User: What chemical problem does this site on the regulatory protein zeste, from Diabrotica virgifera virgifera, pose for an antibody?

Reply: Its helices and loops mix lysines and acidic residues with nonpolar patches, so a binder must cover greasy surface while accommodating charges of both signs. All structures and binding effects here are computed predictions, not measurements.

User: Here is the target: MSKSVLNGTKIIILKEIRDKKAILFGSFSDKLTKKDKIECWKTVHQKSTSLGLVPPNKDWTYSRDVFWQNLKKTTMKKVDNRRKTGSGGGTDSKFTEMDN

And here is the starting antibody Fv: VH: EVQLQQSGTVLARPGASVKMSCKASGYDFIEHNMHWVKQRPGQGLEWIGTIDPFYGTTSYNQKFKGKAKLTAVTSASTAYMEVSSLTNEDSAVYYCTRISYSYDSYTTYWGQGTSVTVSS VL: DVLMTQTPLSLPVSLGDQASISCRSSQSLLDILGDNDLEWYLQKPGQSPKLLIYKASTRSSGVPDRFSGSGSGTDFTLKISRVEAEDLGVYYCFQDLYSYTFGGGTKLEIK

HC and LC mark its heavy and light chains, each numbered sequentially; other residues are the target's. Each trial is compared with the incumbent, the best design so far. What does LC isoleucine 32 to glutamate do?

Reply: It gives a large predicted loss. LC Ile32, in CDR-L1, rests against target Met1 and Leu53, whereas the variant cannot be placed reliably. A carboxylate probably suits those nonpolar neighbours poorly.

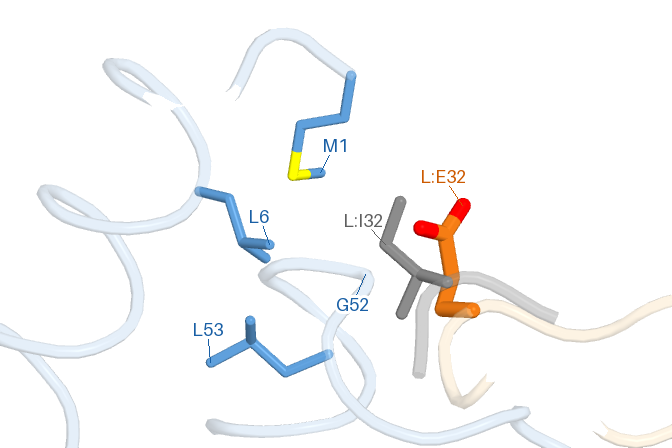
LC isoleucine 32 to glutamate near target Met1, Leu6, Gly52 and Leu53, with the old side chain gray, the new one orange and target residues blue. Here and below, any dashes link polar atoms that lie close in one sampled model; the text goes by what most predictions agree on, which may be fewer bonds.

User: What about HC phenylalanine 54 to tyrosine, HC tyrosine 55 to arginine, LC aspartate 37 to tryptophan and LC lysine 55 to glutamine?

Reply: Predicted binding is greatly reduced, with no dependable pose. In the incumbent's CDR-H2, HC Phe54 lies across target Lys35, Ile38, Glu39 and Lys42, and HC Tyr55 leans on Lys42. Arginine could repel that lysine, while tryptophan cannot keep LC Asp37's salt bridge to target Lys58. No edit can be blamed individually.

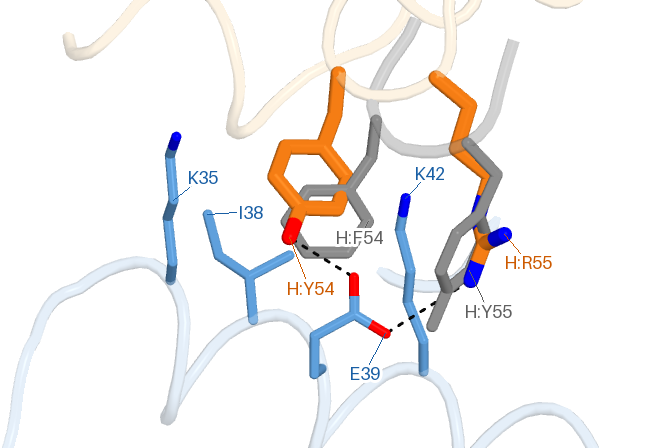
HC phenylalanine 54 to tyrosine and HC tyrosine 55 to arginine, beside target Lys35, Ile38, Glu39 and Lys42.

User: And HC tyrosine 55 to phenylalanine?

Reply: This is expected to be a weaker binder, and its placement is uncertain. Only a hydroxyl is removed from the ring touching target Lys42. Its polarity may help, but the contacts show no hydrogen bond to explain the loss.

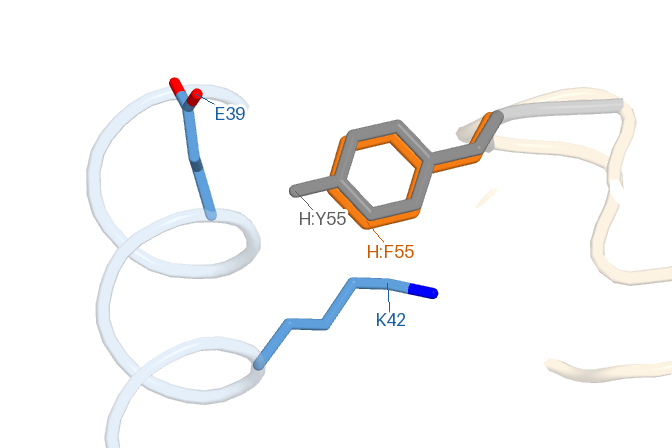
HC tyrosine 55 to phenylalanine, near target Glu39 and Lys42.

User: How about HC glutamate 31 to isoleucine, LC aspartate 37 to asparagine, LC serine 99 to valine and LC tyrosine 100 to proline?

Reply: The predicted loss is large, and no trustworthy complex emerges. The edits remove the acids through which HC Glu31, in CDR-H1, pairs with target Lys34 and LC Asp37 with Lys58. They also alter two CDR-L3 residues that hydrogen-bond to target Asn57. These effects cannot be separated.

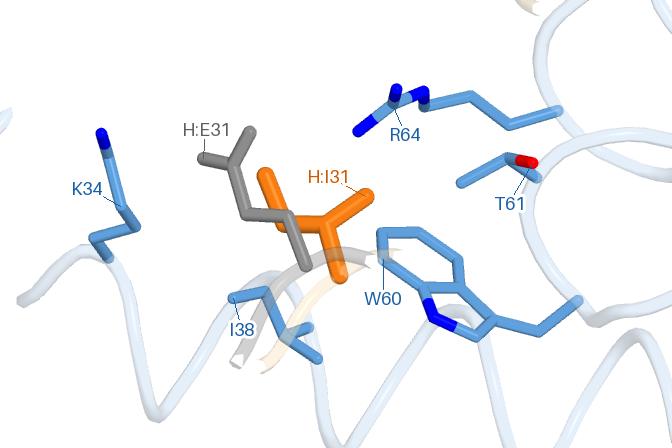
HC glutamate 31 to isoleucine, overlaid on the earlier design's pose, with target Lys34, Ile38, Trp60 and Arg64.

User: What follows from HC tyrosine 101 to arginine, HC tyrosine 103 to leucine, LC isoleucine 32 to aspartate and LC leucine 33 to tyrosine?

Reply: A much weaker binder is expected, with its pose unresolved. In CDR-H3, HC Tyr101 covers target Lys58, Tyr62 and Val66, while HC Tyr103 meets Gln69 and bonds backbone to backbone with Asp65. LC Leu33 touches target Phe67. Another acid at LC 32 is a plausible contributor, though not isolated.

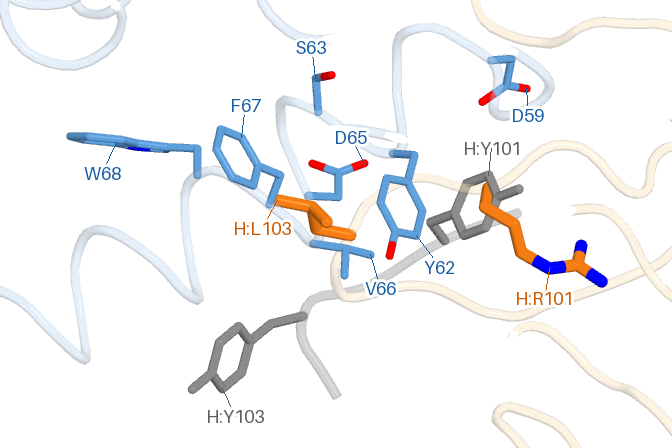
HC tyrosine 103 to leucine and HC tyrosine 101 to arginine, overlaid on the earlier design's pose, with target Asp59, Tyr62, Asp65 and Val66.

User: What does HC isoleucine 99 to valine do?

Reply: Predicted binding is improved, and this becomes the incumbent. Neither side chain keeps a consistent hold on the target, so contacts do not explain the gain. The smaller residue might help CDR-H3 settle.

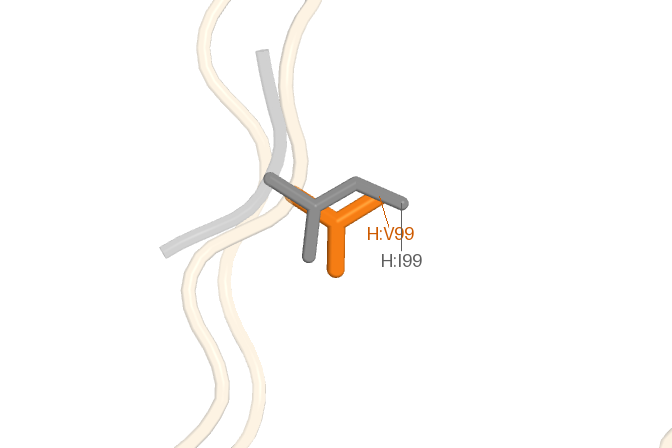
HC isoleucine 99 to valine, with no target residue near enough to draw.

User: And HC tyrosine 106 to arginine?

Reply: That brings a predicted loss. The CDR-H3 tyrosine grazes target Lys58, Tyr62 and Val66; arginine puts a positive charge near Lys58, which probably repels it. HC Tyr103 gains a hydrogen bond to target Lys73, but HC Tyr101 loses touch with Lys58, and LC Ile32 with Gly52.

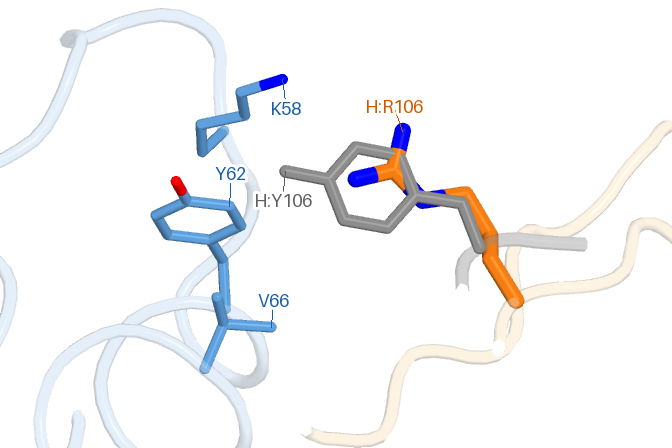
HC tyrosine 106 to arginine, beside target Lys58, Tyr62 and Val66.

User: What about HC glutamate 31 to alanine, HC histidine 32 to asparagine, LC leucine 33 to methionine and LC aspartate 96 to serine?

Reply: Predicted binding is sharply reduced, leaving no reliable arrangement. HC His32 normally touches target Thr61, and LC Leu33 here touches Leu53. The likelier cost is removing the acids that pair HC Glu31 with target Lys34 and LC Asp96 with Lys58, though neither is tested alone here.

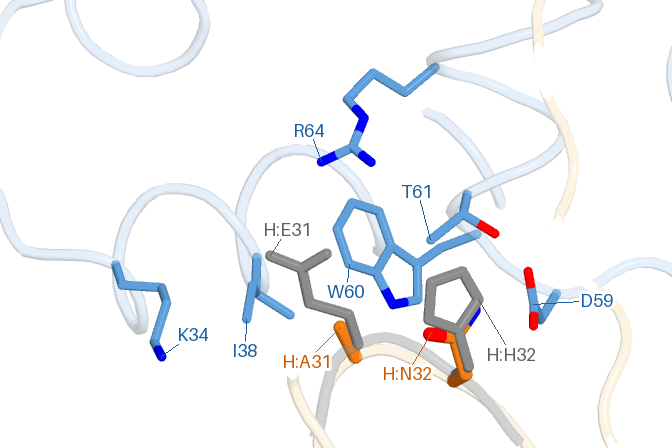
HC glutamate 31 to alanine and HC histidine 32 to asparagine, with target Lys34, Asp59, Trp60 and Thr61.

User: Suppose HC tyrosine 55 goes to leucine, and HC tyrosine 103, LC tyrosine 98 and LC tyrosine 100 each to phenylalanine?

Reply: The result is a large predicted loss and an undetermined pose. In the incumbent, HC Tyr55 contacts target Lys42, and HC Tyr103 lies along Gln69, Asn70 and Lys73. LC Tyr98 brushes target Asn57, whose backbone LC Tyr100 hydrogen-bonds. Stripping these hydroxyls may leave polar surface poorly matched, but their individual shares are unknown.

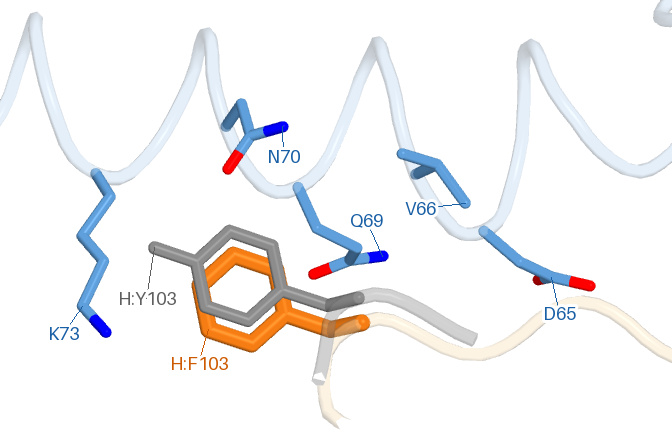
HC tyrosine 103 to phenylalanine, with target Asp65, Gln69, Asn70 and Lys73.

User: How do HC glutamate 31 to glutamine, HC serine 102 to aspartate, HC tyrosine 103 to isoleucine and LC leucine 33 to tyrosine fare?

Reply: They are expected to make a far weaker binder, one that cannot be positioned with confidence. Glutamine keeps glutamate's shape but cannot form its salt bridge to target Lys34. HC Ser102 skims target Asp65, so aspartate there could be repelled. The other two edits reshape existing contacts, leaving the cause open.

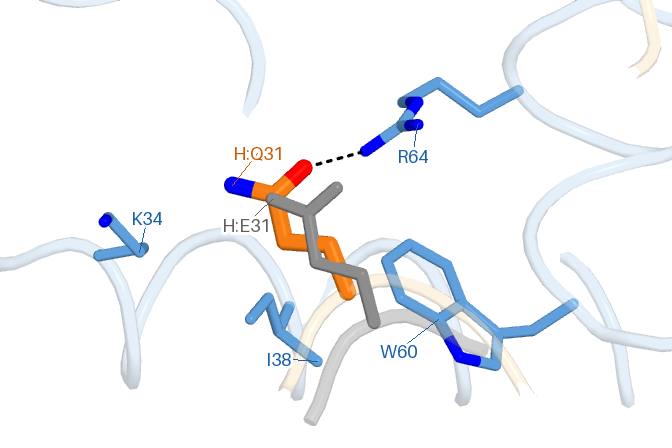
HC glutamate 31 to glutamine, with target Lys34, Ile38, Trp60 and Arg64.

User: And HC glutamate 31 to valine alone?

Reply: This too is a large predicted loss, without a credible pose. Glutamate provides the salt bridge to target Lys34 and a backbone hydrogen bond to Trp60. Short, uncharged valine cannot replace that ion pair, suggesting that losing the acid also hurts the earlier combinations edited here.

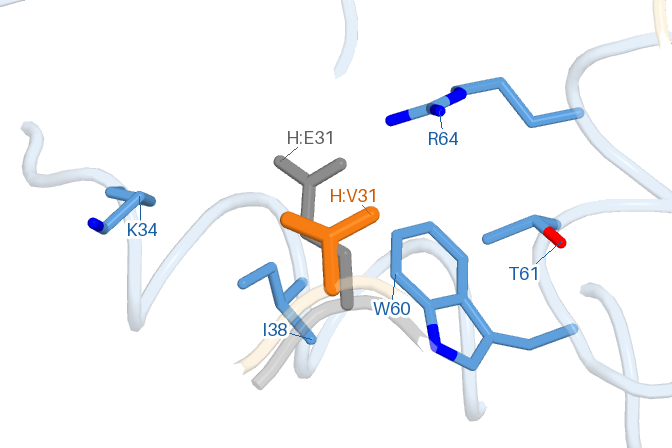
HC glutamate 31 to valine, with target Lys34, Ile38, Trp60 and Arg64.

User: What about HC histidine 32 to tyrosine, HC tyrosine 106 to leucine, LC isoleucine 32 to valine and LC tyrosine 100 to proline?

Reply: Predicted binding is essentially unchanged, so the incumbent stays. HC Tyr32 keeps the contact with target Thr61, while HC Leu106 has no lasting contact. LC Val32 meets target Leu6 and Leu53 instead of Met1 and Gly52. LC Pro100 still touches target Asn57 but loses the hydrogen bond. New bonds elsewhere, to target Asp59 and Lys73, may offset the losses.

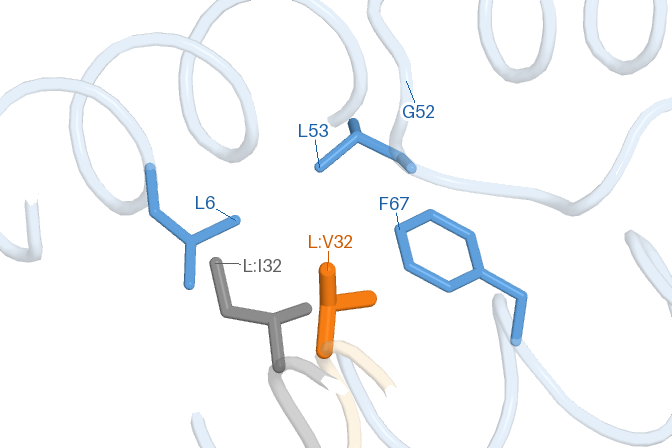
LC isoleucine 32 to valine, with the old binder overlaid on the new pose, near target Leu6, Gly52, Leu53 and Phe67.

User: What does LC aspartate 37 to histidine do?

Reply: It yields a large predicted gain and becomes the incumbent. This CDR-L1 position trades its salt bridge with target Lys58 for a hydrogen bond, and the ring nestles against Pro55 and Lys58. LC Asp96 keeps its own salt bridge and now lies closer along Lys58, while LC Leu33 gains target Leu6. With one acid already serving that lysine, a compact polar ring seems more useful than another.

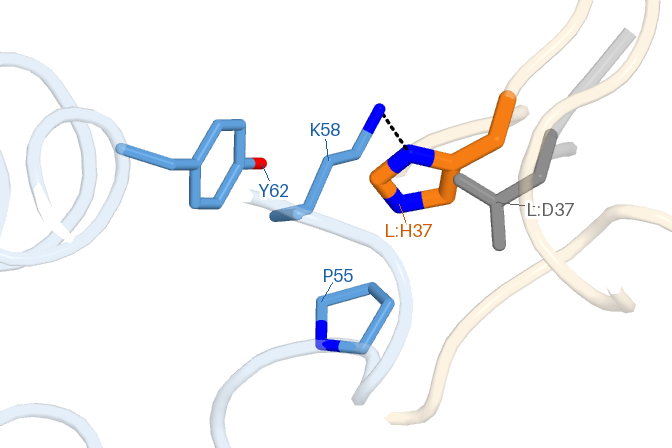
LC aspartate 37 to histidine, with target Pro55, Lys58 and Tyr62.

User: And LC serine 99 to glycine?

Reply: Predicted binding stays about level, and the edit is not kept. Glycine retains the backbone hydrogen bond to target Asn57, so the serine side chain appears dispensable. LC Leu97's bond to Asn57 and LC Asp96's close fit against Lys58 disappear at little apparent cost.

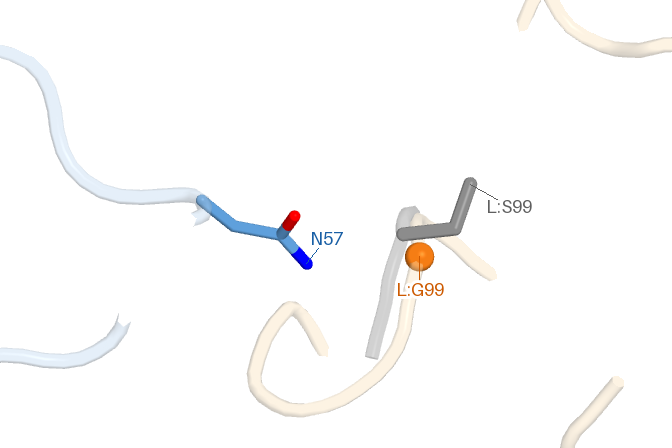
LC serine 99 to glycine, beside target Asn57.

User: How about HC glutamate 31 to glutamine, HC serine 102 to tryptophan, LC leucine 33 to phenylalanine and LC lysine 55 to glycine?

Reply: Predicted binding is heavily reduced, and the pose is unreliable. The acid facing target Lys34 is again missing. Larger rings might also crowd HC 102, near target Asp65 and Val66, and LC 33, against Leu6 and Phe67. LC Lys55 has only glancing contacts to lose. No single cause is established.

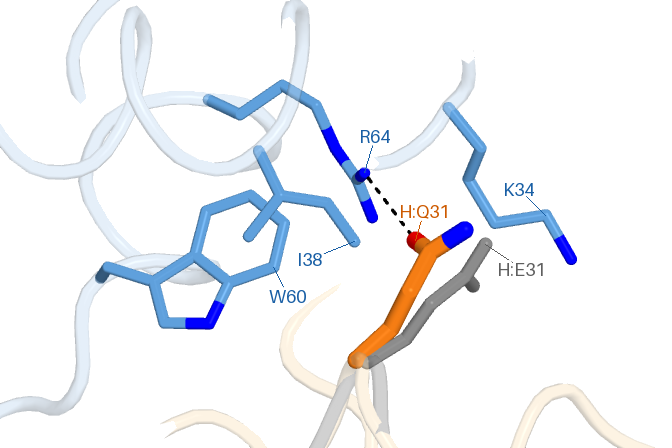
HC glutamate 31 to glutamine, near target Lys34, Ile38, Trp60 and Arg64.

User: What comes of HC aspartate 28 to tyrosine, HC histidine 32 to tyrosine, LC isoleucine 32 to valine and LC threonine 58 to serine?

Reply: This is expected to be a stronger binder, and all four edits enter the incumbent. HC Tyr28 exchanges a salt bridge to target Lys34 for ring contact with Lys34 and Ile38. HC Tyr32 sits more firmly on target Thr61, LC Val32 only skims Leu6 and Gly52, and LC 58 stays off the interface. HC Glu31 adds a salt bridge to target Arg64, and HC Asn33 a hydrogen bond to Asp59. A better-seated CDR-H1 could explain the gain, but the credit belongs to the set.

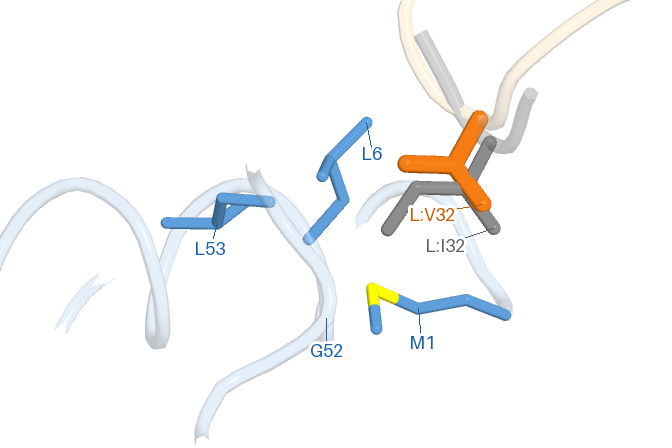
LC isoleucine 32 to valine, with target Met1, Leu6, Gly52 and Leu53.

User: And HC tyrosine 101 to arginine?

Reply: There is no clear change in predicted binding, so tyrosine stays. Arginine keeps the contacts with target Tyr62 and Val66, drops Thr61 and forms a salt bridge to Asp59. However, it approaches positively charged Lys58, and HC Asn33 and HC His35 lose their hydrogen bonds to Asp59. These effects plausibly cancel.

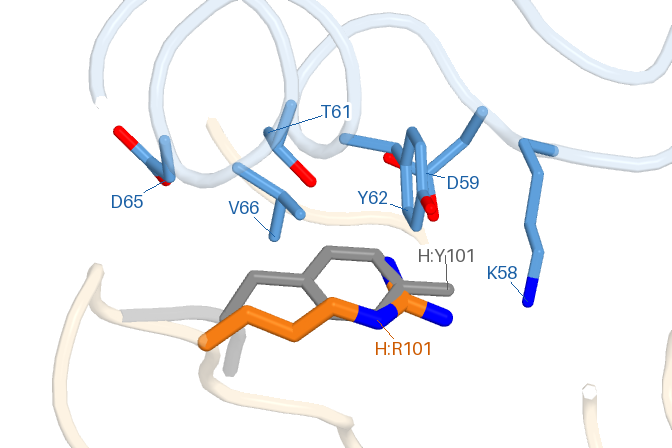
HC tyrosine 101 to arginine, with target Lys58, Asp59, Tyr62 and Val66.

User: Which design is best overall?

Reply: The one carrying HC Tyr28, Tyr32 and Val99 with LC Val32, His37 and Ser58. It is expected to be a much stronger binder than the start, with a confidently modelled interface.

Its sequence is: VH: EVQLQQSGTVLARPGASVKMSCKASGYYFIEYNMHWVKQRPGQGLEWIGTIDPFYGTTSYNQKFKGKAKLTAVTSASTAYMEVSSLTNEDSAVYYCTRVSYSYDSYTTYWGQGTSVTVSS VL: DVLMTQTPLSLPVSLGDQASISCRSSQSLLDVLGDNHLEWYLQKPGQSPKLLIYKASSRSSGVPDRFSGSGSGTDFTLKISRVEAEDLGVYYCFQDLYSYTFGGGTKLEIK

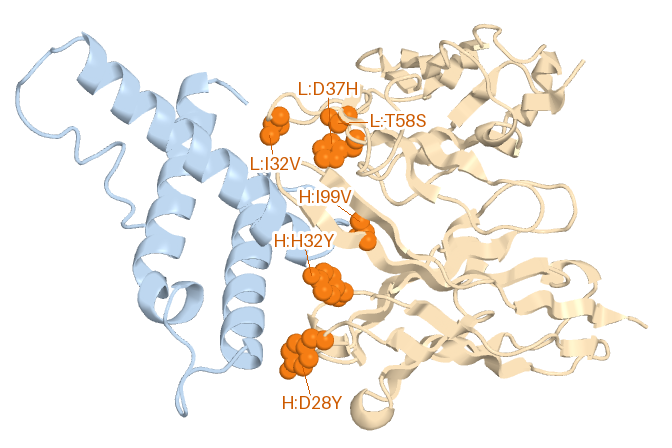
The whole final complex, with the target pale blue, the binder pale orange and side chains that differ from the start as orange spheres.

User: So what does this target want from a binder?

Reply: The predictions favor glutamate at HC 31, pairing with target Lys34 and Arg64, and histidine at LC 37, joining LC Asp96 around Lys58. At both Lys34 and Lys58, the best design uses one acid with a ring alongside.

They also favor tyrosine at HC 55, beside target Lys42, valine at HC 99, and a nonpolar side chain at LC 32, facing the patch around target Leu6 and Leu53. Less directly tested supports are HC Phe54 across target Ile38, HC Asp52 pairing with Lys42, HC Asn33 and His35 bonding to Asp59, HC Tyr103 at Lys73, and LC Leu33 against Phe67. HC 101 tolerates tyrosine or arginine, and LC 99 serine or glycine.

The edits to avoid, on these predictions, are removing the acid at HC 31, placing an acid at LC 32, dropping the hydroxyl at HC 55, and bringing a positive charge near target Lys58 without a compensating partner.